User: An arginine projecting from a helix marks this site on the target, a bacterial alpha/beta hydrolase. I have the sequences of the target and a starting nanobody.

Target: MAGEPRLETTVHVAGGSFGGDGPDSLRNPALYIGGDEDFATANMERDYTNTDVPVWFNVLDDTDHIYATRNGRHLITAWLRWHLADEEFRRTEDFLSPDCTFCGLGEVRHKNW

Nanobody: QVQLQESGGGLVQAGGSLRLSCKASGITFEDKLVTWYRQAPGKERELVALIYDDDLPLTVDSVKGRFTISRDNVQNTVYLEMNNLKPEDTAVYYCNAKDLTYFENYWGQGTQVTVSS

Predicted complex (target, then binder):
């Protein structure tokens, strides 16, 4: 814990299986990005199911383990601007509205907002 | 062994400029989220600026237009250019690097910036 309340978000890409202890380890909003061709995505789906924090998850189309970070980089950027730079308009426009900017990149799910 | 080393701090008069550097060994900054934080005496550490993708530098509102973060991947160094410094910018400035796939954090030791009136 870095003692930085405005910086307390986590981003998990391609490898969100940090020991399967997801819900108990998370205290802040979390972003998950998996690829639909990435074997690690199942672990991230389990972690998503078990977490109680605000969370947003995209399983990116046509994306394997190696390319998940690159294919999701604009999504990651928007997330960081929302949570770390207080660009609150991104909550609705980029993530949580039904027609959100990043909803078309793959299968989106979110909870606890 | 990963090390982040900040440099470039010092004493400067209000309105002046400084350029902070954070040089990494043992990791590359190219694929990391690199962040500058600062901590003034008696206050919590706060975000100042970050850079993630080559095209996404970001600064917080309190330093917007005065501070610029940049990255030199050849030198494996991230810079914080600070202009029009104010006494309230006085703090220890810390460099942080995060691996967003595995959520690993690396911290530098900090460099002091003191802005006198």
């Amino acid at each position: 814990m870095a003692g930085e309340p405005r910086l307390e978000t986590t981003v998990h890409v391609a490898g969100g299986s940090f020991g399967g202890d997801g819900p108990d380890s998370l205290r802040n909003p979390a972003l998950y990005i998996g690829g639909d061709e990435d074997f690690a995505t199942a672990n991230m789906e389990r972690d998503y199911t078990n977490t109680d924090v605000p969370v947003w998850f995209n399983v990116l189309d046509d994306t394997d383990h190696i390319y998940a970070t690159r294919n999701g980089r604009h999504l990651i950027t928007a997330w960081l601007r929302w949570h770390l730079a207080d660009e609150e308009f991104r909550r609705t426009e980029d993530f949580l509205s039904p027609d959100c900017t990043f909803c078309g990149l793959g299968e989106v799910r979110h909870k606890n907002w | 062994q990963v090390q982040l080393q900040e440099s470039g701090g010092g004493l400067v008069q209000a309105g002046g400029s400084l350029r902070l550097s954070c040089k990494a060994s043992g990791i590359t900054f190219e694929d990391k989220l690199v962040t500058w934080y600062r901590q003034a005496p008696g206050k919590e550490r706060e975000l100042v600026a970050l850079i993630y993708d080559d095209d996404l530098p970001l600064t917080v509102d309190s330093v917007k237009g005065r501070f610029t973060i940049s990255r030199d991947n050849v030198q494996n160094t991230v810079y914080l250019e600070m202009n029009n410094l104010k006494p309230e910018d006085t703090a220890v400035y810390y460099c942080n690097a995060k691996d967003l796939t595995y959520f690993e954090n690396y911290w530098g030791q900090g460099t002091q910036v003191t802005v006198s009136s």

How do they meet?

Model: That arginine is the target's Arg73, which forms a salt bridge with the nanobody's Asp53. Nearby in CDR2, Tyr52 rests against the target's Arg73 and Ile76, while Leu56 and Leu58 lie further along the helix. Numbering is sequential along each chain, with no antibody scheme. All structures and outcomes here are computed predictions of the interface, not measurements. Each nanobody mutant is compared with its parent, the best design so far.

User: What happens with Asp53Glu and Leu58His?

Model: The mutant ranks far lower. Asp53 pairs with the target's Arg73 and Leu58 lies against its Arg81 and Ala85, but the mutant has no reliable placement. Either the longer acid or the more polar ring could be responsible.

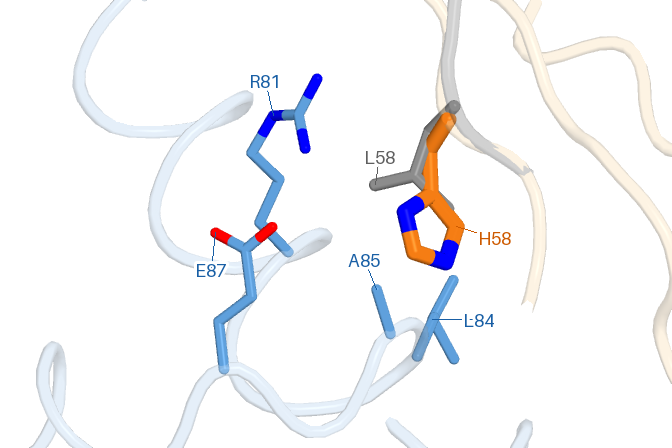
Leu58His overlaid on the parent's pose near Arg81 and Ala85, with the old side chain gray, the new one orange and target residues blue. Dashes in these pictures mark polar contacts in a single prediction; a bond that most other predictions lack is treated as absent in the text.

User: And Leu58Tyr with Leu100Asn?

Model: Predicted binding is reduced, and the pose is uncertain. Both mutations replace leucines with more polar residues, one beside the target's Arg81 and Ala85, the other in CDR3, grazing its Ile76. Their effects cannot be separated.

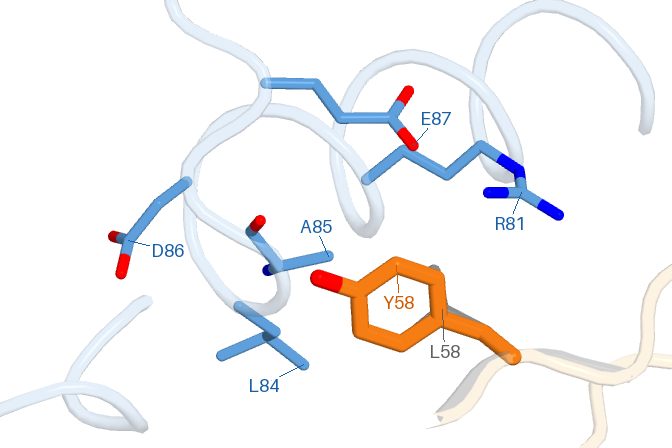
Leu58Tyr overlaid on the parent's pose near Arg81, Leu84 and Ala85.

User: What about Leu58Arg alone?

Model: It scores below the parent, again without a dependable pose. A positive charge may sit poorly beside the target's Arg81. More broadly, all three replacements suggest that this spot prefers a nonpolar side chain.

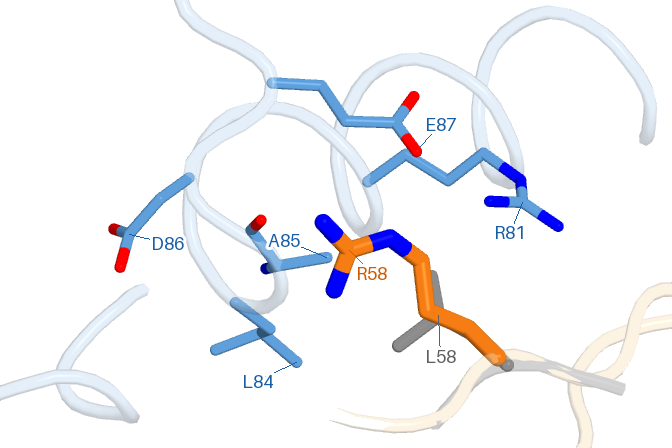
Leu58Arg overlaid on the parent's pose near Arg81, Ala85 and Asp86.

User: How does Leu50Trp fare?

Model: It is computed to be unfavorable. Leu50 in CDR2 only brushes the target's Leu84. The large indole may not fit, though the mutant's placement is too uncertain to tell.

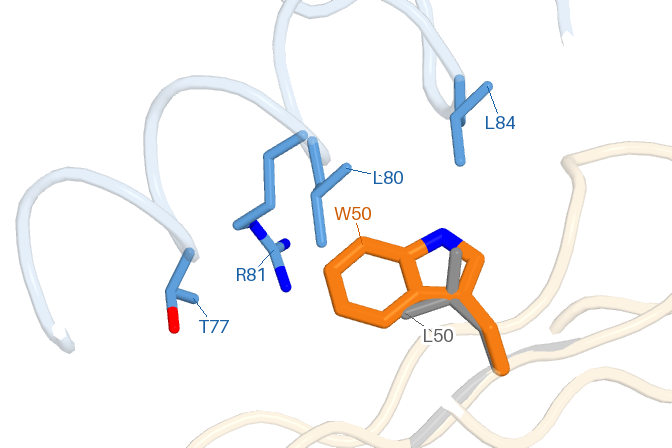
Leu50Trp near the target's Thr77, Leu80, Arg81 and Leu84.

User: Leu33Asp together with Tyr102Glu?

Model: This pair ranks far lower. Leu33 in CDR1 lightly touches the target's Leu80, and Tyr102 in CDR3 has no consistent partner. No trustworthy pose emerges, but an acid facing a hydrophobic surface is a plausible cost.

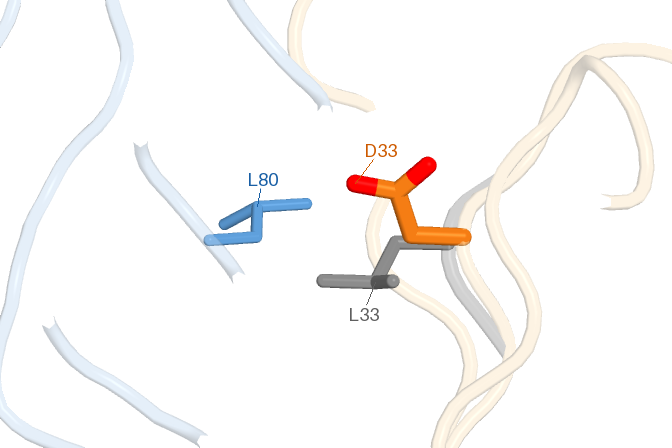
Leu33Asp overlaid on the parent's pose near Leu80.

User: What does Leu100Thr do?

Model: Predicted binding is reduced. Leu100 has only a glancing contact with the target's Ile76, and the mutant cannot be placed with confidence. As with asparagine, a smaller polar residue may suit these nonpolar surroundings poorly.

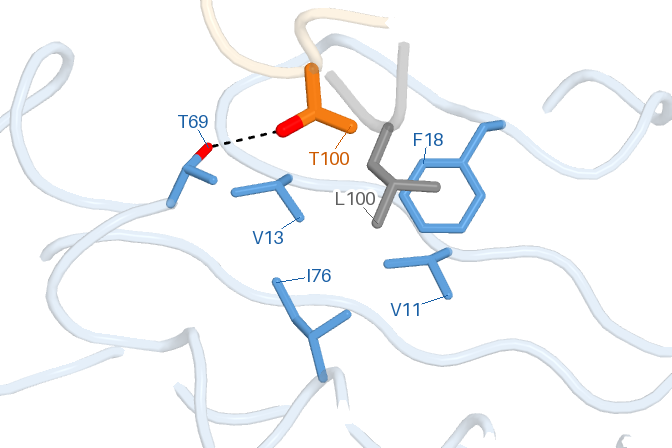
Leu100Thr near the target's Val13, Phe18, Thr69 and Ile76.

User: And Tyr52Phe?

Model: The modelled interface improves greatly, and this mutant becomes the parent. The ring keeps the target's Arg73 and Ile76 and adds Thr69. The nanobody's Leu50 now meets the target's Phe18, while its Lys98 and Leu100 hydrogen-bond to the backbone of the target's Ser17 and Gly16, respectively. Removing the hydroxyl probably spares the cost of burying a polar group and lets the nanobody settle closer.

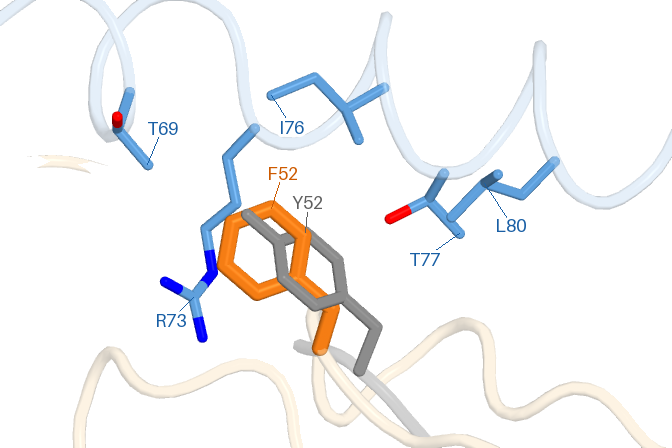
Tyr52Phe beside the target's Thr69, Arg73 and Ile76.

User: From there, Phe52Trp with Thr101Met?

Model: The mutant scores far below its parent. Tryptophan keeps the ring's contacts and reaches the target's Leu80, but the nanobody's Leu50 loses the target's Phe18 and Leu80. In CDR3, methionine trades threonine's Ile66 contact and Thr69 hydrogen bond for the target's Val13 and His65. Crowding or the lost bond could explain the drop.

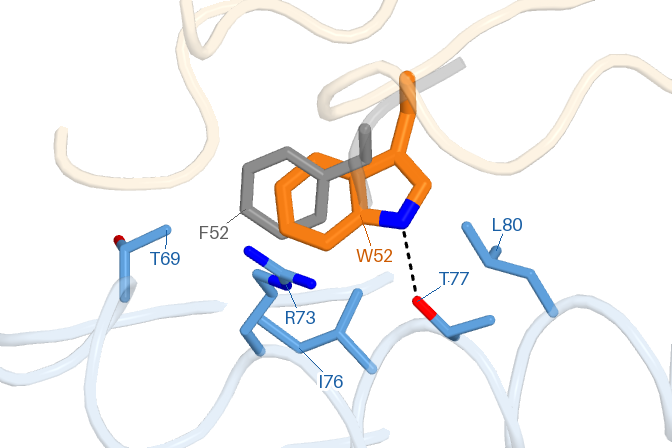
Phe52Trp beside the target's Thr69, Arg73, Ile76 and Leu80.

User: What about Lys32Tyr and Thr101Arg?

Model: Predicted binding is essentially unchanged, so the parent stays. Position 32 in CDR1 makes no lasting contact either way. Arg101 gives up the hydrogen bond to the target's Thr69 but touches Ala14 and bonds to the backbone of Gly16 and Ile66, apparently an even exchange.

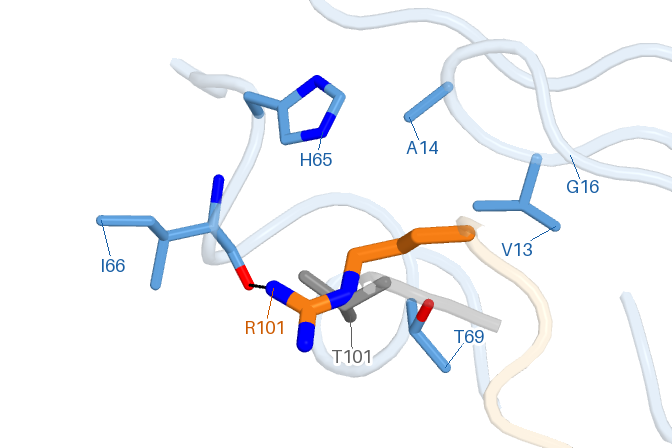
Thr101Arg among the target's Ala14, Gly16, Ile66 and Thr69.

User: How about Pro57Ala?

Model: It ranks higher and is carried forward. Position 57 in CDR2 loses its backbone hydrogen bond to the target's Arg81, but the nanobody's Asp55 takes over that role. Its Leu56 gains the target's Leu80, and its Phe103 forms a backbone bond with the target's Gly15, although Leu50 and Leu58 lose some contact. Removing proline's constraint may let the loop fit the helix better.

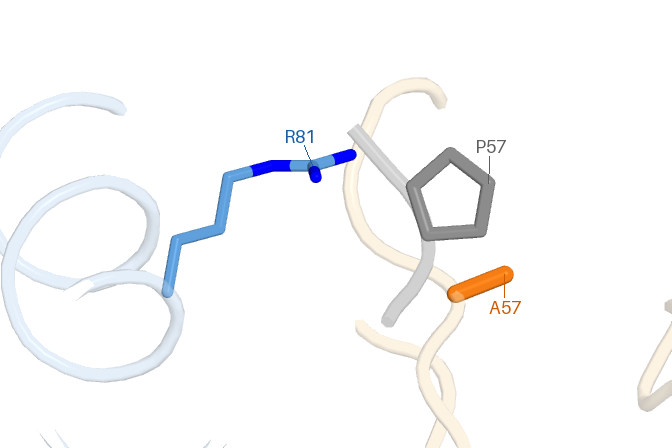
Pro57Ala next to the target's Arg81.

User: And Asp53Ala?

Model: Predicted binding is sharply reduced. Alanine cannot make aspartate's salt bridge with the target's Arg73, and no reliable pose remains. This lone mutation suggests that the charge pair anchors CDR2, and the earlier glutamate mutant hints that length may matter too.

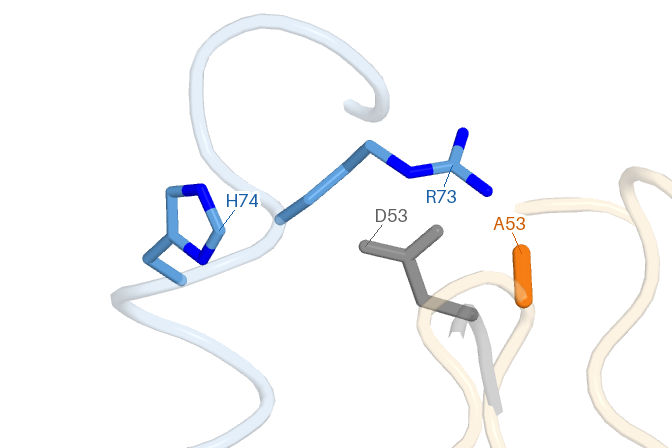
Asp53Ala overlaid on the parent's pose near Arg73 and His74.

User: Phe52Leu with Thr101Asp?

Model: The modelled interface deteriorates severely. Leu52 leaves the target's Arg73 and Ile76 for Thr77. Asp101 abandons the target's Ile66 and Thr69 for a salt bridge with Arg70, which the nanobody's Asp31 loses. The nanobody seems to shift, and the new charge pair merely replaces an old one.

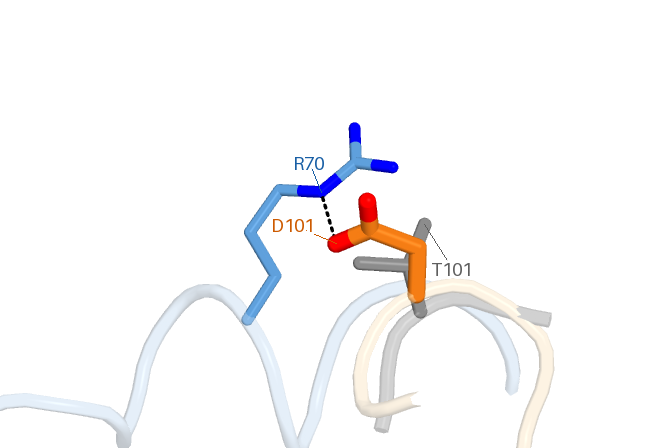
Thr101Asp beside the target's Arg70, with the parent overlaid on the mutant's pose.

User: What comes of Leu33Phe and Leu100Val?

Model: They score level with the parent and are not kept. Phe33 retains the target's Phe18 and adds Ile76 and Leu80. Val100 still touches the target's Val13, Gly16 and Ser17, but loses Thr69 and the backbone bonds to Gly15 and Gly16. A gain at one position may offset a loss at the other.

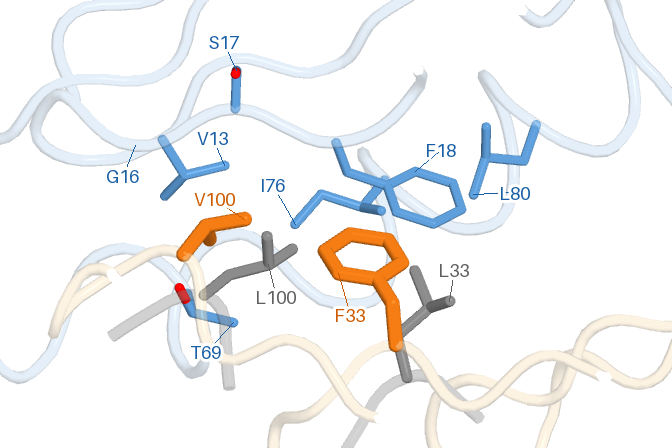
Leu100Val and Leu33Phe near the target's Val13, Gly16, Phe18, Ile76 and Leu80.

User: And Leu33Val with Leu56Phe?

Model: The combination is computed to be unfavorable. Val33 still meets the target's Phe18, while Phe56 keeps Leu80 and Arg81 but swaps Thr77 for Leu84. The framework's Arg45 also loses the target's Ala2. The bulkier ring might tilt the nanobody, though valine could contribute.

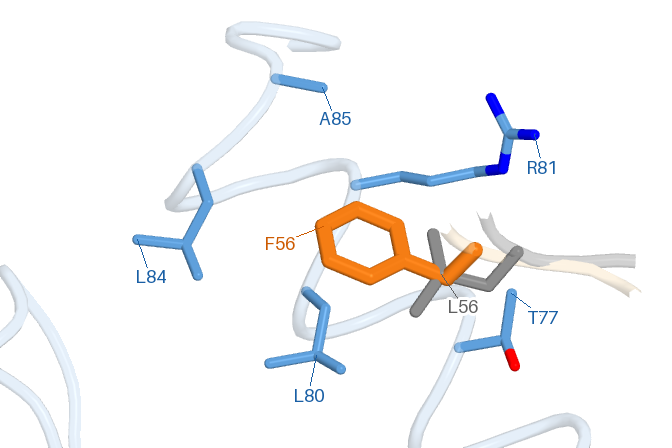
Leu56Phe along the target's Thr77, Leu80, Arg81 and Leu84.

User: How do Phe52His and Phe103Trp compare?

Model: Together they rank far lower. His52 loses the target's Arg73 and Ile76 and finds no stable partner. In CDR3, Trp103 exchanges the backbone bond with the target's Gly15 for one to Val13 and spreads over Gly16, Ser17 and Phe18. That broader contact apparently cannot compensate for loosening at the helix.

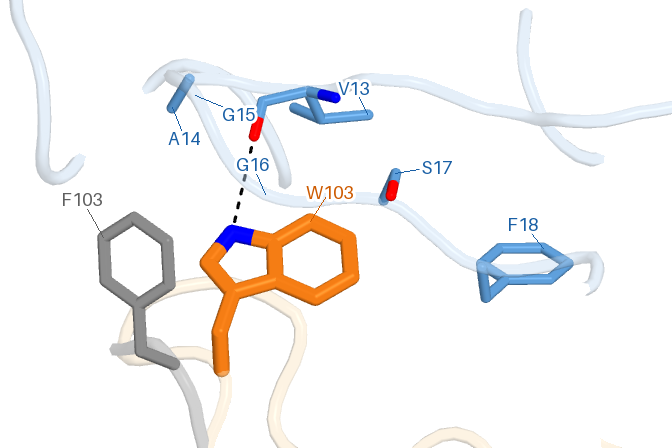
Phe103Trp against the target's Val13, Gly16, Ser17 and Phe18.

User: What about Thr35Leu?

Model: It scores below the parent. Thr35 in CDR1 skims the target's Phe18, whereas leucine makes no consistent contact. The nanobody's Leu50 also loses Phe18, and its Arg45 loses the target's Ala2, so the extra bulk may disturb neighboring side chains.

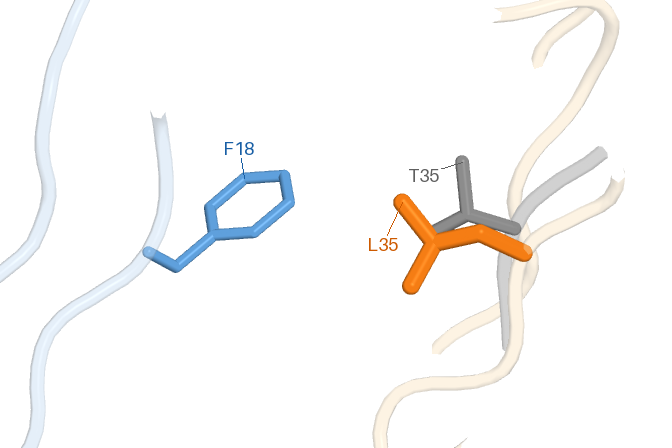
Thr35Leu near the target's Phe18.

User: Thr101Asn with Phe103Tyr?

Model: Predicted binding is improved, making this the new parent. Asn101 retains the Ile66 contact and Thr69 hydrogen bond, and adds bonds involving backbone atoms with the target's Gly15, His65, Ile66 and Thr69. Tyr103 keeps its backbone bond to the target's Gly15 but no longer lies against Gly15 and Gly16. An amide both donates and accepts hydrogen bonds, which plausibly suits this exposed backbone, though neither mutation is tested alone.

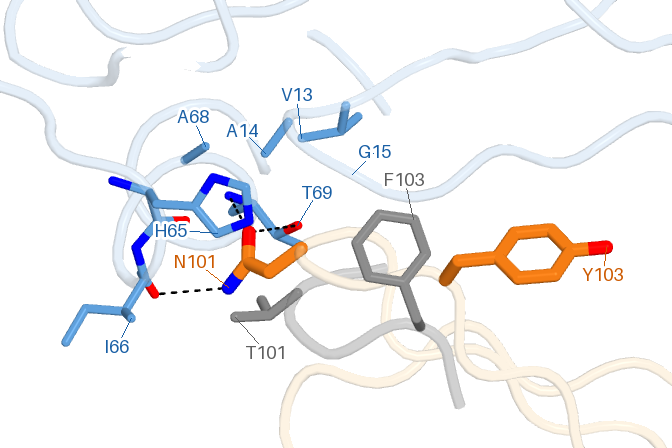
Thr101Asn and Phe103Tyr near the target's Gly15, His65, Ile66 and Thr69.

User: And Leu33Ile with Tyr102Phe?

Model: The modelled interface improves, and both mutations are kept. Ile33 stays on the target's Phe18, while position 102 moves from the target's His65 to Ile66, a fitting partner for a nonpolar ring. The nanobody's Glu30 gains a salt bridge with the target's Arg70, although Asn101 sheds some contacts. The credit cannot be assigned to either mutation.

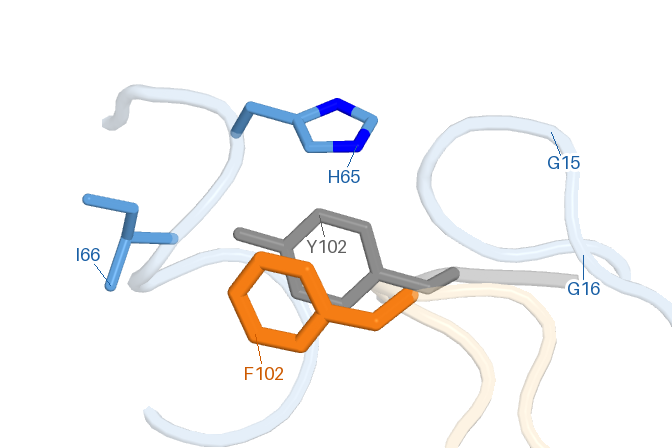
Tyr102Phe near the target's His65 and Ile66.

User: Which design is best overall?

Model: That last mutant, which ranks far above the start and has a confidently predicted interface. It carries Leu33Ile, Tyr52Phe, Pro57Ala, Thr101Asn, Tyr102Phe and Phe103Tyr.

Final nanobody: QVQLQESGGGLVQAGGSLRLSCKASGITFEDKIVTWYRQAPGKERELVALIFDDDLALTVDSVKGRFTISRDNVQNTVYLEMNNLKPEDTAVYYCNAKDLNFYENYWGQGTQVTVSS

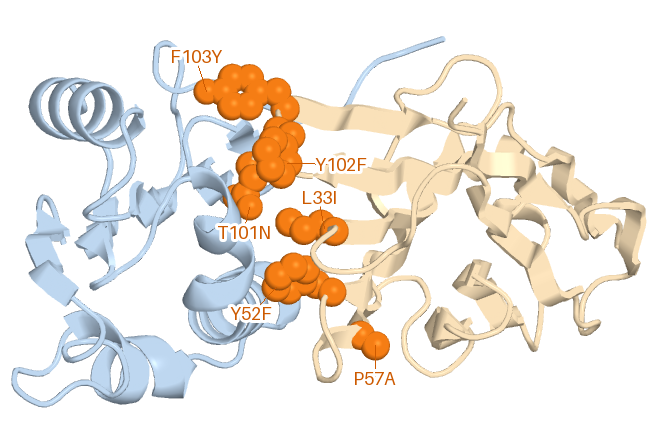
The final complex, with the target pale blue, the nanobody pale orange and side chains that differ from the start as orange spheres.

User: So what does this target want from a binder?

Model: The predictions favor phenylalanine at nanobody position 52, against the target's Thr69, Arg73 and Ile76, and aspartate at 53 to pair with Arg73. Leucines at 56 and 58 follow the helix, with alanine preferred to proline between them, and acids at 30 and 31 meet the target's Arg70.

Around the target's Phe18, they favor nonpolar residues at nanobody positions 33, 50 and 100. Asparagine at 101 offers hydrogen bonds to the target's His65, Ile66 and Thr69, with aromatic rings at 102 and 103 covering its Ile66, Gly15 and Gly16, although these CDR3 gains come only from paired mutations.

The predictions argue against removing the acid at 53, adding bulk at 35 or 50, or putting polar residues at 58 or 100. Every mutant that replaces Phe52 also ranks far lower, though each carries a second mutation.